Our target was a DUF551 domain-containing protein from Enterobacteriaceae, possibly just one domain of it, with this sequence: MLAAAPHDTPALNSVQSVVTVSDAWIPVSERMPIPGVDVLVAKEFFGPGDWRRKVGHVRHEDSGWNIYGASWAPTHWMPLPAAPQEVKGE

Our starting binder was an antibody Fv: VH: QVKLVQSGAEVKKPGASVKVSCKASGYTFTKYIIAWVRQAPGQGLEWIGEIHPKYGVTNYAQKFQGRATMTADTSTSTVYMELSSLRSEDTAVYYCAREDSKDNPYAVWGQGTTVTVSS VL: DIQMTQSPSSLSASVGDRVTITCQASQDIGNELNWYQQKPGKAPKLLIYYADKLESGVPSRFSGSGSGTDYTFTISSLQPEDIATYYCQQGQGRSFTFGGGTKVEIK

In silico complex, binder last:
Amino acid sequence: MLAAAPHDTPALNSVQSVVTVSDAWIPVSERMPIPGVDVLVAKEFFGPGDWRRKVGHVRHEDSGWNIYGASWAPTHWMPLPAAPQEVKGE
Amino acid sequence: QVKLVQSGAEVKKPGASVKVSCKASGYTFTKYIIAWVRQAPGQGLEWIGEIHPKYGVTNYAQKFQGRATMTADTSTSTVYMELSSLRSEDTAVYYCAREDSKDNPYAVWGQGTTVTVSS
Amino acid sequence: DIQMTQSPSSLSASVGDRVTITCQASQDIGNELNWYQQKPGKAPKLLIYYADKLESGVPSRFSGSGSGTDYTFTISSLQPEDIATYYCQQGQGRSFTFGGGTKVEIK
């Protein structure tokens, strides 16, 4: 086991087809999220680096976006992180 | 032609449940959200909730969370709305409506189902 | 849930009058605002969607405007067949909501 060794058996992880999109922005042209599921959305506006990010979802597989408090169409999306867990009374 | 046909009128006692159906035709059932809206006598329109038939994703108005349950049967192109623990104030006409894929309006409505809750 | 405040709750006007109905949302709804007409015993009928877009087959005397939280529905010249109740409806949140309705009558 290497000092920087992975937390699992490398061969097993390398063969399992698990889609993880934790930090990667997904272009809407590549694939769309499941309808009705809130995601982070982004669009670059007036200049390089002016990326506006909001929460939204698609309502249907091949139709427009519903972005909270906005009317623009995003170019990228990614999954939302899990909601904060209530620590009291859990 | 896009069409939504609802089940017939229901009379229920307080504490019972009611299940209303909405059969879709004339379009690809699994591509469109179906919503339920009710209207008590002399009152305004009240949104209850919605279901995406393909994914089973549902959203309910806070007032109905825990009492309303929506399901879809893709083999019959039918959506169901069940409301439990009925009270007299649940007396209303219940409509299903299809959400248009562009900009989310309800352009197509069912004919309505009258549900009467009385002792 | 996003709250919709619709005003007035009722109005009377003469044929040919301009009629204005307003809706205010409890938060910015990104122009996801629809207007419906309902006559007694009938299902609602879509007139305006996305704040200002006219549904196919709807007379041009009907219009909508607004943005953010404040939206307006206008009948430019009231006709006898426009006697109905009108509702706004927001489509931005995970749960949609209707305004309380405006009953329009002819004097």

Residues are numbered sequentially along each chain, and those without a heavy-chain or light-chain label belong to the target. Nothing was measured at the bench: both the structures and the effects on binding were computed.

The site was mostly loop, with a few strand residues. The heavy chain faced Ile34 to Gly36 and a polar stretch containing Arg59, His60 and Glu61, with heavy-chain Glu50 and Glu99 forming salt bridges to Arg59. The light chain lay along Asn66 to Ser71 and reached across to Asp38.

We began with light-chain R94S. This CDR-L3 arginine formed a salt bridge with Asp38 and a hydrogen bond to the Gly36 backbone. The change was predicted to be neutral, so the starting sequence remained the working design. Serine only grazed Tyr68, which suggested that the arginine's polar contacts brought little net gain here, perhaps because water could replace them.

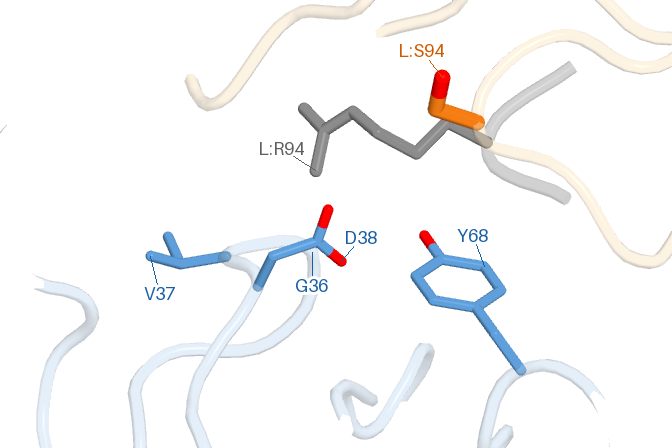
Light-chain R94S is shown with the old side chain in gray, the new one in orange, and target residues Gly36, Val37, Asp38 and Tyr68 in blue. The close-ups each come from a single predicted structure, whose polar contacts are dashed; the text follows the consensus of the predictions, so the two can differ.

Light-chain G30F replaced a CDR-L1 glycine that scarcely reached Gly69, Ala70 and Ser71. The mutant ranked better and became the working design. The new ring rested against that same loop, whose small residues probably left room for a broad, flat side chain. Other contacts shifted too, with light-chain Arg94 now engaging His57 and Tyr68.

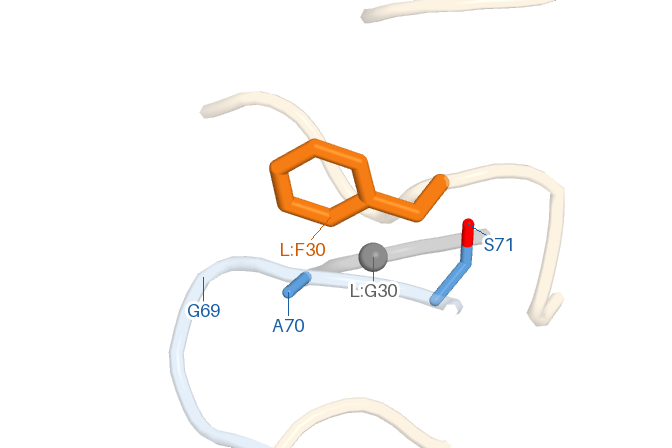
Light-chain G30F is shown beside Gly69, Ala70 and Ser71.

Light-chain R94Y exchanged that arginine, which also still held Gly36 and Asp38, for tyrosine. This mutant was expected to be a weaker binder and was dropped. Only a faint contact with Tyr68 remained. Since serine had been tolerated earlier, the lost salt bridge alone was a poor explanation. The arginine may have mattered more with its added contacts, or the bulky ring may have fitted badly.

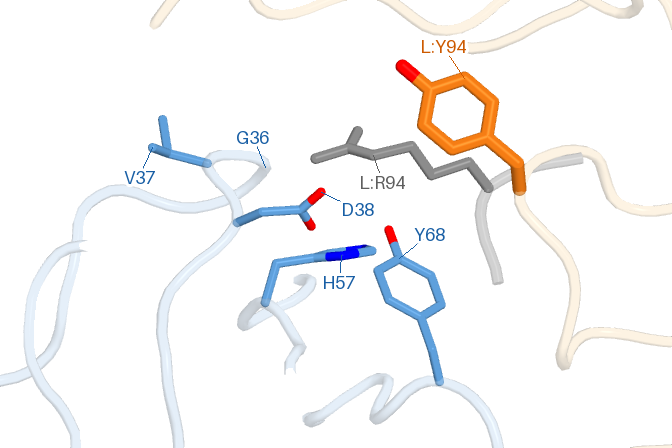
Light-chain R94Y appears with Gly36, Asp38, His57 and Tyr68.

Heavy-chain K31N altered a CDR-H1 lysine that had paired with Asp62 at the start but now merely brushed His60. The ranking hardly moved, and the lysine stayed. Asparagine was just as peripheral, so there was apparently little to gain or lose.

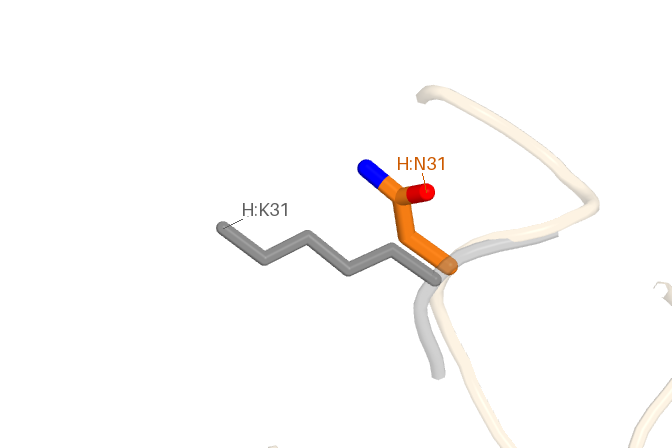
Heavy-chain K31N is shown with no target residue near enough to draw.

Next door, heavy-chain Y32F removed the hydroxyl from a tyrosine in marginal contact with His60. It was predicted to be harmless but was not adopted. Phenylalanine kept the same glancing contact, suggesting that the hydroxyl did little at the interface.

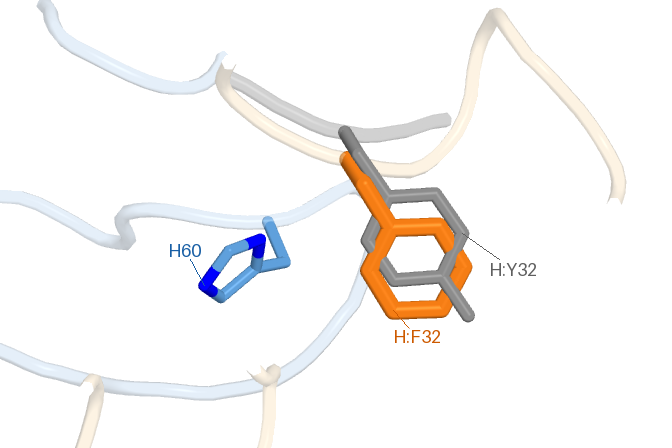
Heavy-chain Y32F is drawn next to His60.

In CDR-H2, heavy-chain V57P replaced a valine lying against Gly36. The mutant was about level by the score, leaving the working design unchanged. Proline only skimmed Pro35, and heavy-chain His52 lost its contact with that residue, so this edge seemed to tolerate some loosening.

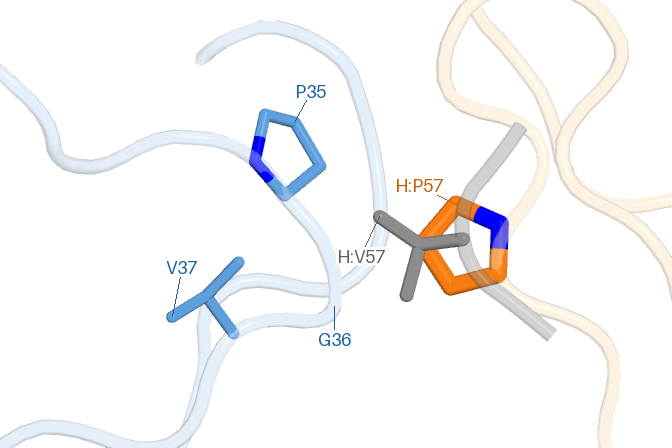
Heavy-chain V57P appears beside Pro35, Gly36 and Val37.

The next mutant combined heavy-chain E99F with light-chain Q92L. The CDR-H3 glutamate had paired with Arg59 and hydrogen-bonded to His60, while the CDR-L3 glutamine had bonded to the Ile67 backbone. Together the changes were predicted to be severely deleterious, and both were discarded. The antibody could no longer be placed reliably on the target. Neither hydrophobic side chain could supply the original polar bonds, a plausible cause, though the damage could not be assigned to either change alone.

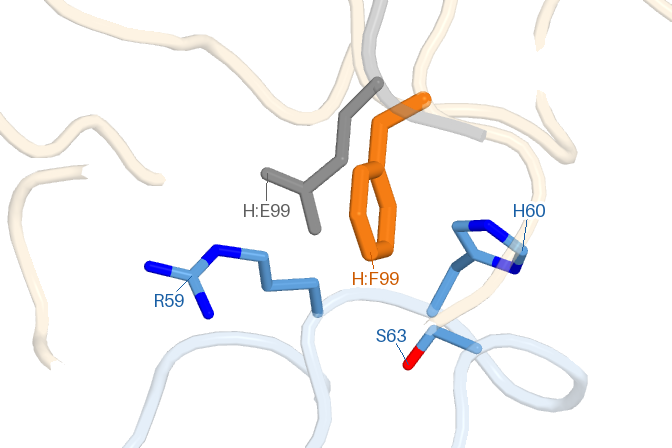
Heavy-chain E99F is shown with Arg59, His60 and Ser63.

Light-chain E32R reversed the charge of a CDR-L1 residue at the fringe of Asn66 and Ala70. This change was predicted to be helpful and was carried forward. Arginine lay against Asn66 and hydrogen-bonded to the Ala70 backbone. Its advantage probably came from its reach and its ability to donate hydrogen bonds to backbone carbonyls, which a charged glutamate cannot do.

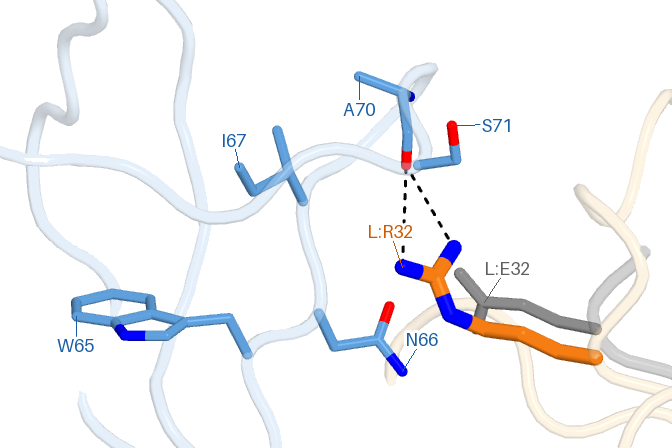
Light-chain E32R is drawn among Trp65, Asn66, Ile67, Ala70 and Ser71.

Light-chain F96W enlarged a CDR-L3 ring that leaned on Arg59. The mutant ranked about the same, and phenylalanine was retained. Tryptophan also met Arg59, as did heavy-chain Asn104, while nearby light-chain hydrogen bonds disappeared. Either aromatic ring seemed able to support the target's arginine.

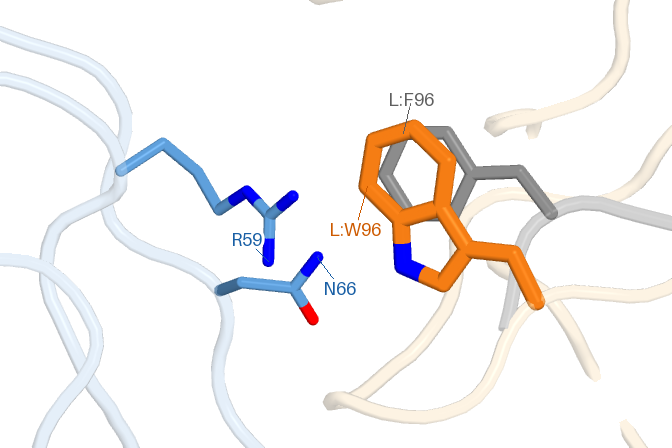
Light-chain F96W appears with Arg59 and Asn66.

Heavy-chain H52L replaced a CDR-H2 histidine resting on Pro35. The result was inferior by the score and was set aside. Leucine still touched Pro35, heavy-chain Tyr55 lost its close fit against Glu61, and heavy-chain Lys31 regained its salt bridge to Asp62. These mixed shifts did not clearly explain the decline.

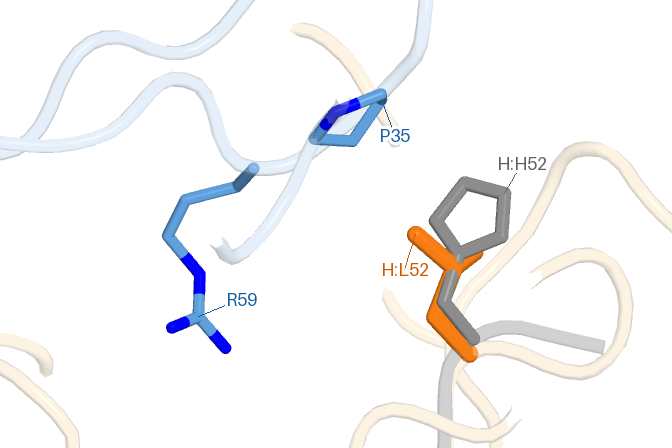
Heavy-chain H52L is shown near Pro35 and Arg59.

In the same loop, heavy-chain Y55L changed a tyrosine that spanned Ile34, Pro35 and Glu61 and hydrogen-bonded to that glutamate. The change was predicted to be harmful, so tyrosine stayed. Leucine kept only the Ile34 contact. This partly nonpolar, partly charged patch probably suited a ring tipped with a hydroxyl.

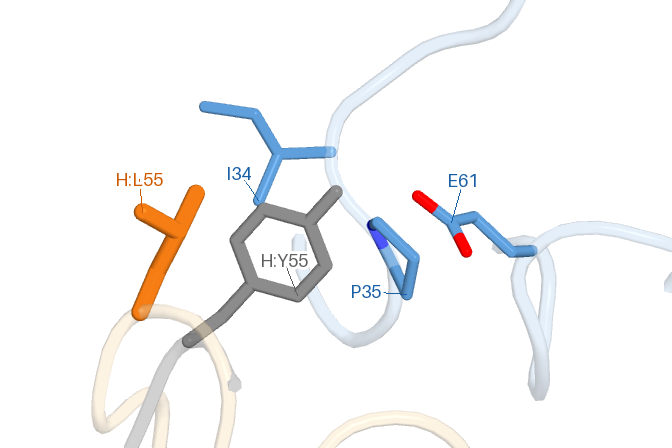
Heavy-chain Y55L is drawn with Ile34, Pro35 and Glu61.

Heavy-chain I33W replaced a CDR-H1 isoleucine that sat against Arg59 and His60 and bonded to His60 through its backbone. Expected to be a stronger binder, this mutant became the working design. Tryptophan covered Gly36 and Arg59 and hydrogen-bonded to the Arg59 backbone. The indole likely helped by bridging two target loops while offering a hydrogen-bond donor.

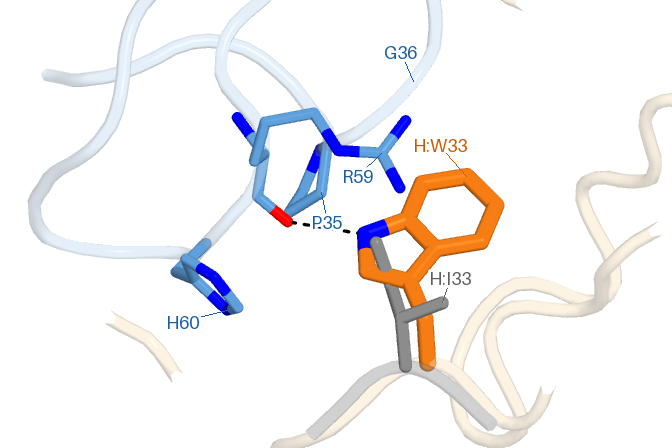
Heavy-chain I33W appears among Pro35, Gly36, Arg59 and His60.

Heavy-chain S101I then arrived together with light-chain S95P. The first serine, in CDR-H3, touched His60, and the second, in CDR-L3, had no lasting contact with the target. The pair was predicted to be beneficial, and both were kept. Isoleucine stayed against His60, proline remained off the interface, and heavy-chain Asn104 gained a hydrogen bond to His60. Better nonpolar coverage of the histidine or a stiffer light-chain loop could have contributed, but neither change was tested alone.

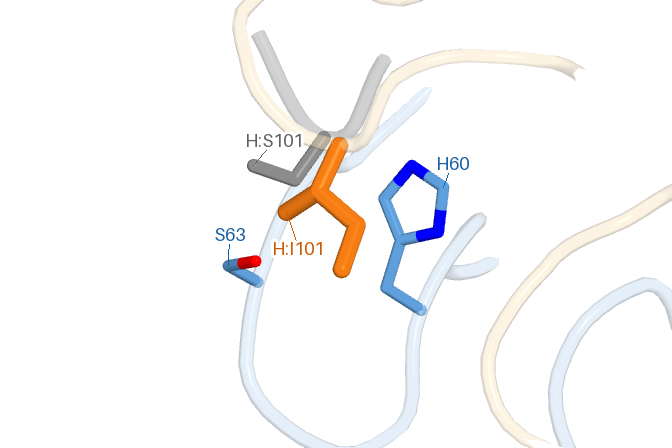
Heavy-chain S101I is shown beside His60 and Ser63.

Light-chain F96S put a small polar residue in place of the ring against Arg59. The mutant ranked worse and was not kept. Serine made no consistent contact with the target. Given that tryptophan had been tolerated, the position appeared to need a large, probably aromatic face beside Arg59.

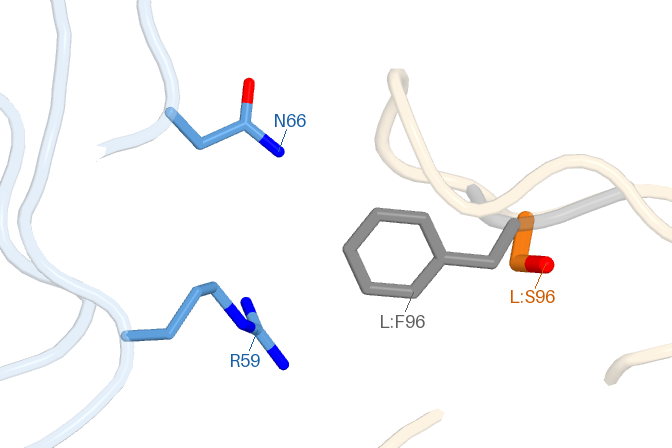
Light-chain F96S is drawn with Arg59 and Asn66.

Heavy-chain W33I restored the original isoleucine where tryptophan now covered Pro35, Gly36 and Arg59. The reversal was predicted to be deleterious, and tryptophan remained. Isoleucine contacted Arg59 and His60 but gave up the neighboring loop and the bond to the Arg59 backbone, supporting the idea that the indole served as a bridge.

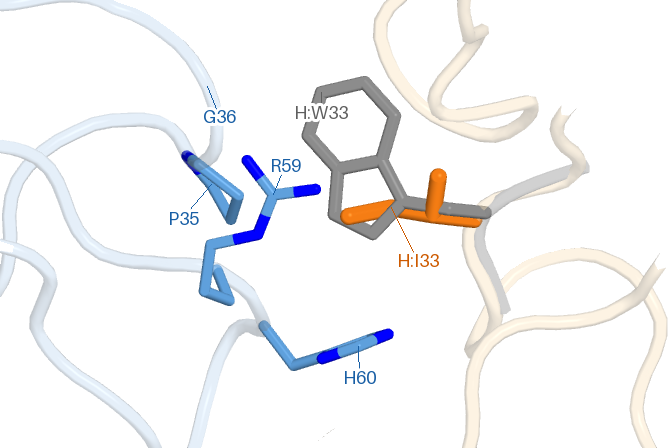
Heavy-chain W33I is shown with Pro35, Gly36, Arg59 and His60.

Light-chain G91S added a side chain to a CDR-L3 glycine whose backbone bonded to Asn66. The predicted effect was neutral, and glycine stayed. Serine preserved that bond, presumably because it depended only on the main chain.

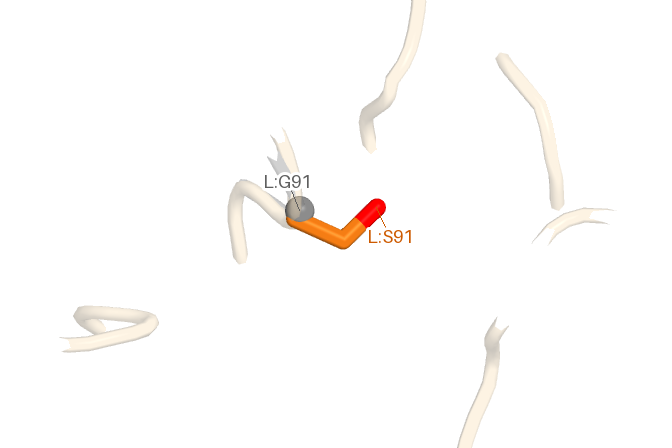
Light-chain G91S appears with no target residue close enough to draw.

The best design overall carried heavy-chain I33W and S101I with light-chain G30F, E32R and S95P. It was far superior to the start by the score, and its interface was modelled with confidence. Its sequence was: VH: QVKLVQSGAEVKKPGASVKVSCKASGYTFTKYWIAWVRQAPGQGLEWIGEIHPKYGVTNYAQKFQGRATMTADTSTSTVYMELSSLRSEDTAVYYCAREDIKDNPYAVWGQGTTVTVSS VL: DIQMTQSPSSLSASVGDRVTITCQASQDIFNRLNWYQQKPGKAPKLLIYYADKLESGVPSRFSGSGSGTDYTFTISSLQPEDIATYYCQQGQGRPFTFGGGTKVEIK

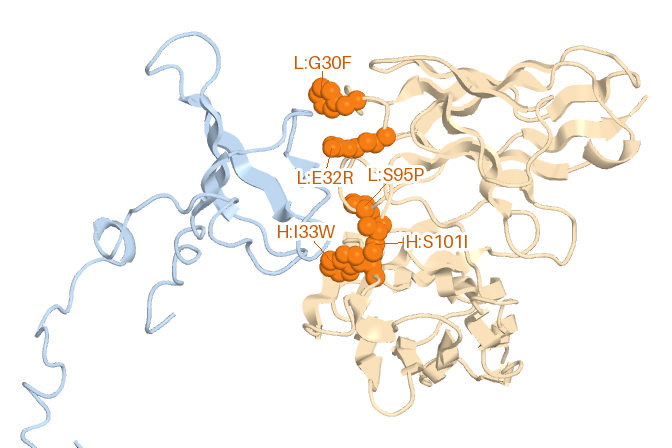
The whole final complex is shown with the target in pale blue, the binder in pale orange, and side chains that differ from the start as orange spheres.

Taken together, the predictions favored a binder that surrounded Arg59 with acids and aromatic rings: heavy-chain Glu50 and Glu99, heavy-chain Trp33, and phenylalanine or tryptophan at light-chain 96. Around Pro35 and Glu61, they favored rings with polar groups, heavy-chain His52 and Tyr55. Along Trp65 to Ser71, they preferred a flat ring at light-chain 30 and a long hydrogen-bond donor at light-chain 32, with light-chain Gln92 also bonding to the target backbone. Heavy-chain Ile101 against His60 was supported only in combination with light-chain Pro95.

The predictions argued against isoleucine at heavy-chain 33, leucine at heavy-chain 52 or 55, serine at light-chain 96 and tyrosine at light-chain 94. Above all, they disfavored replacing heavy-chain Glu99 and light-chain Gln92 together with hydrophobic residues.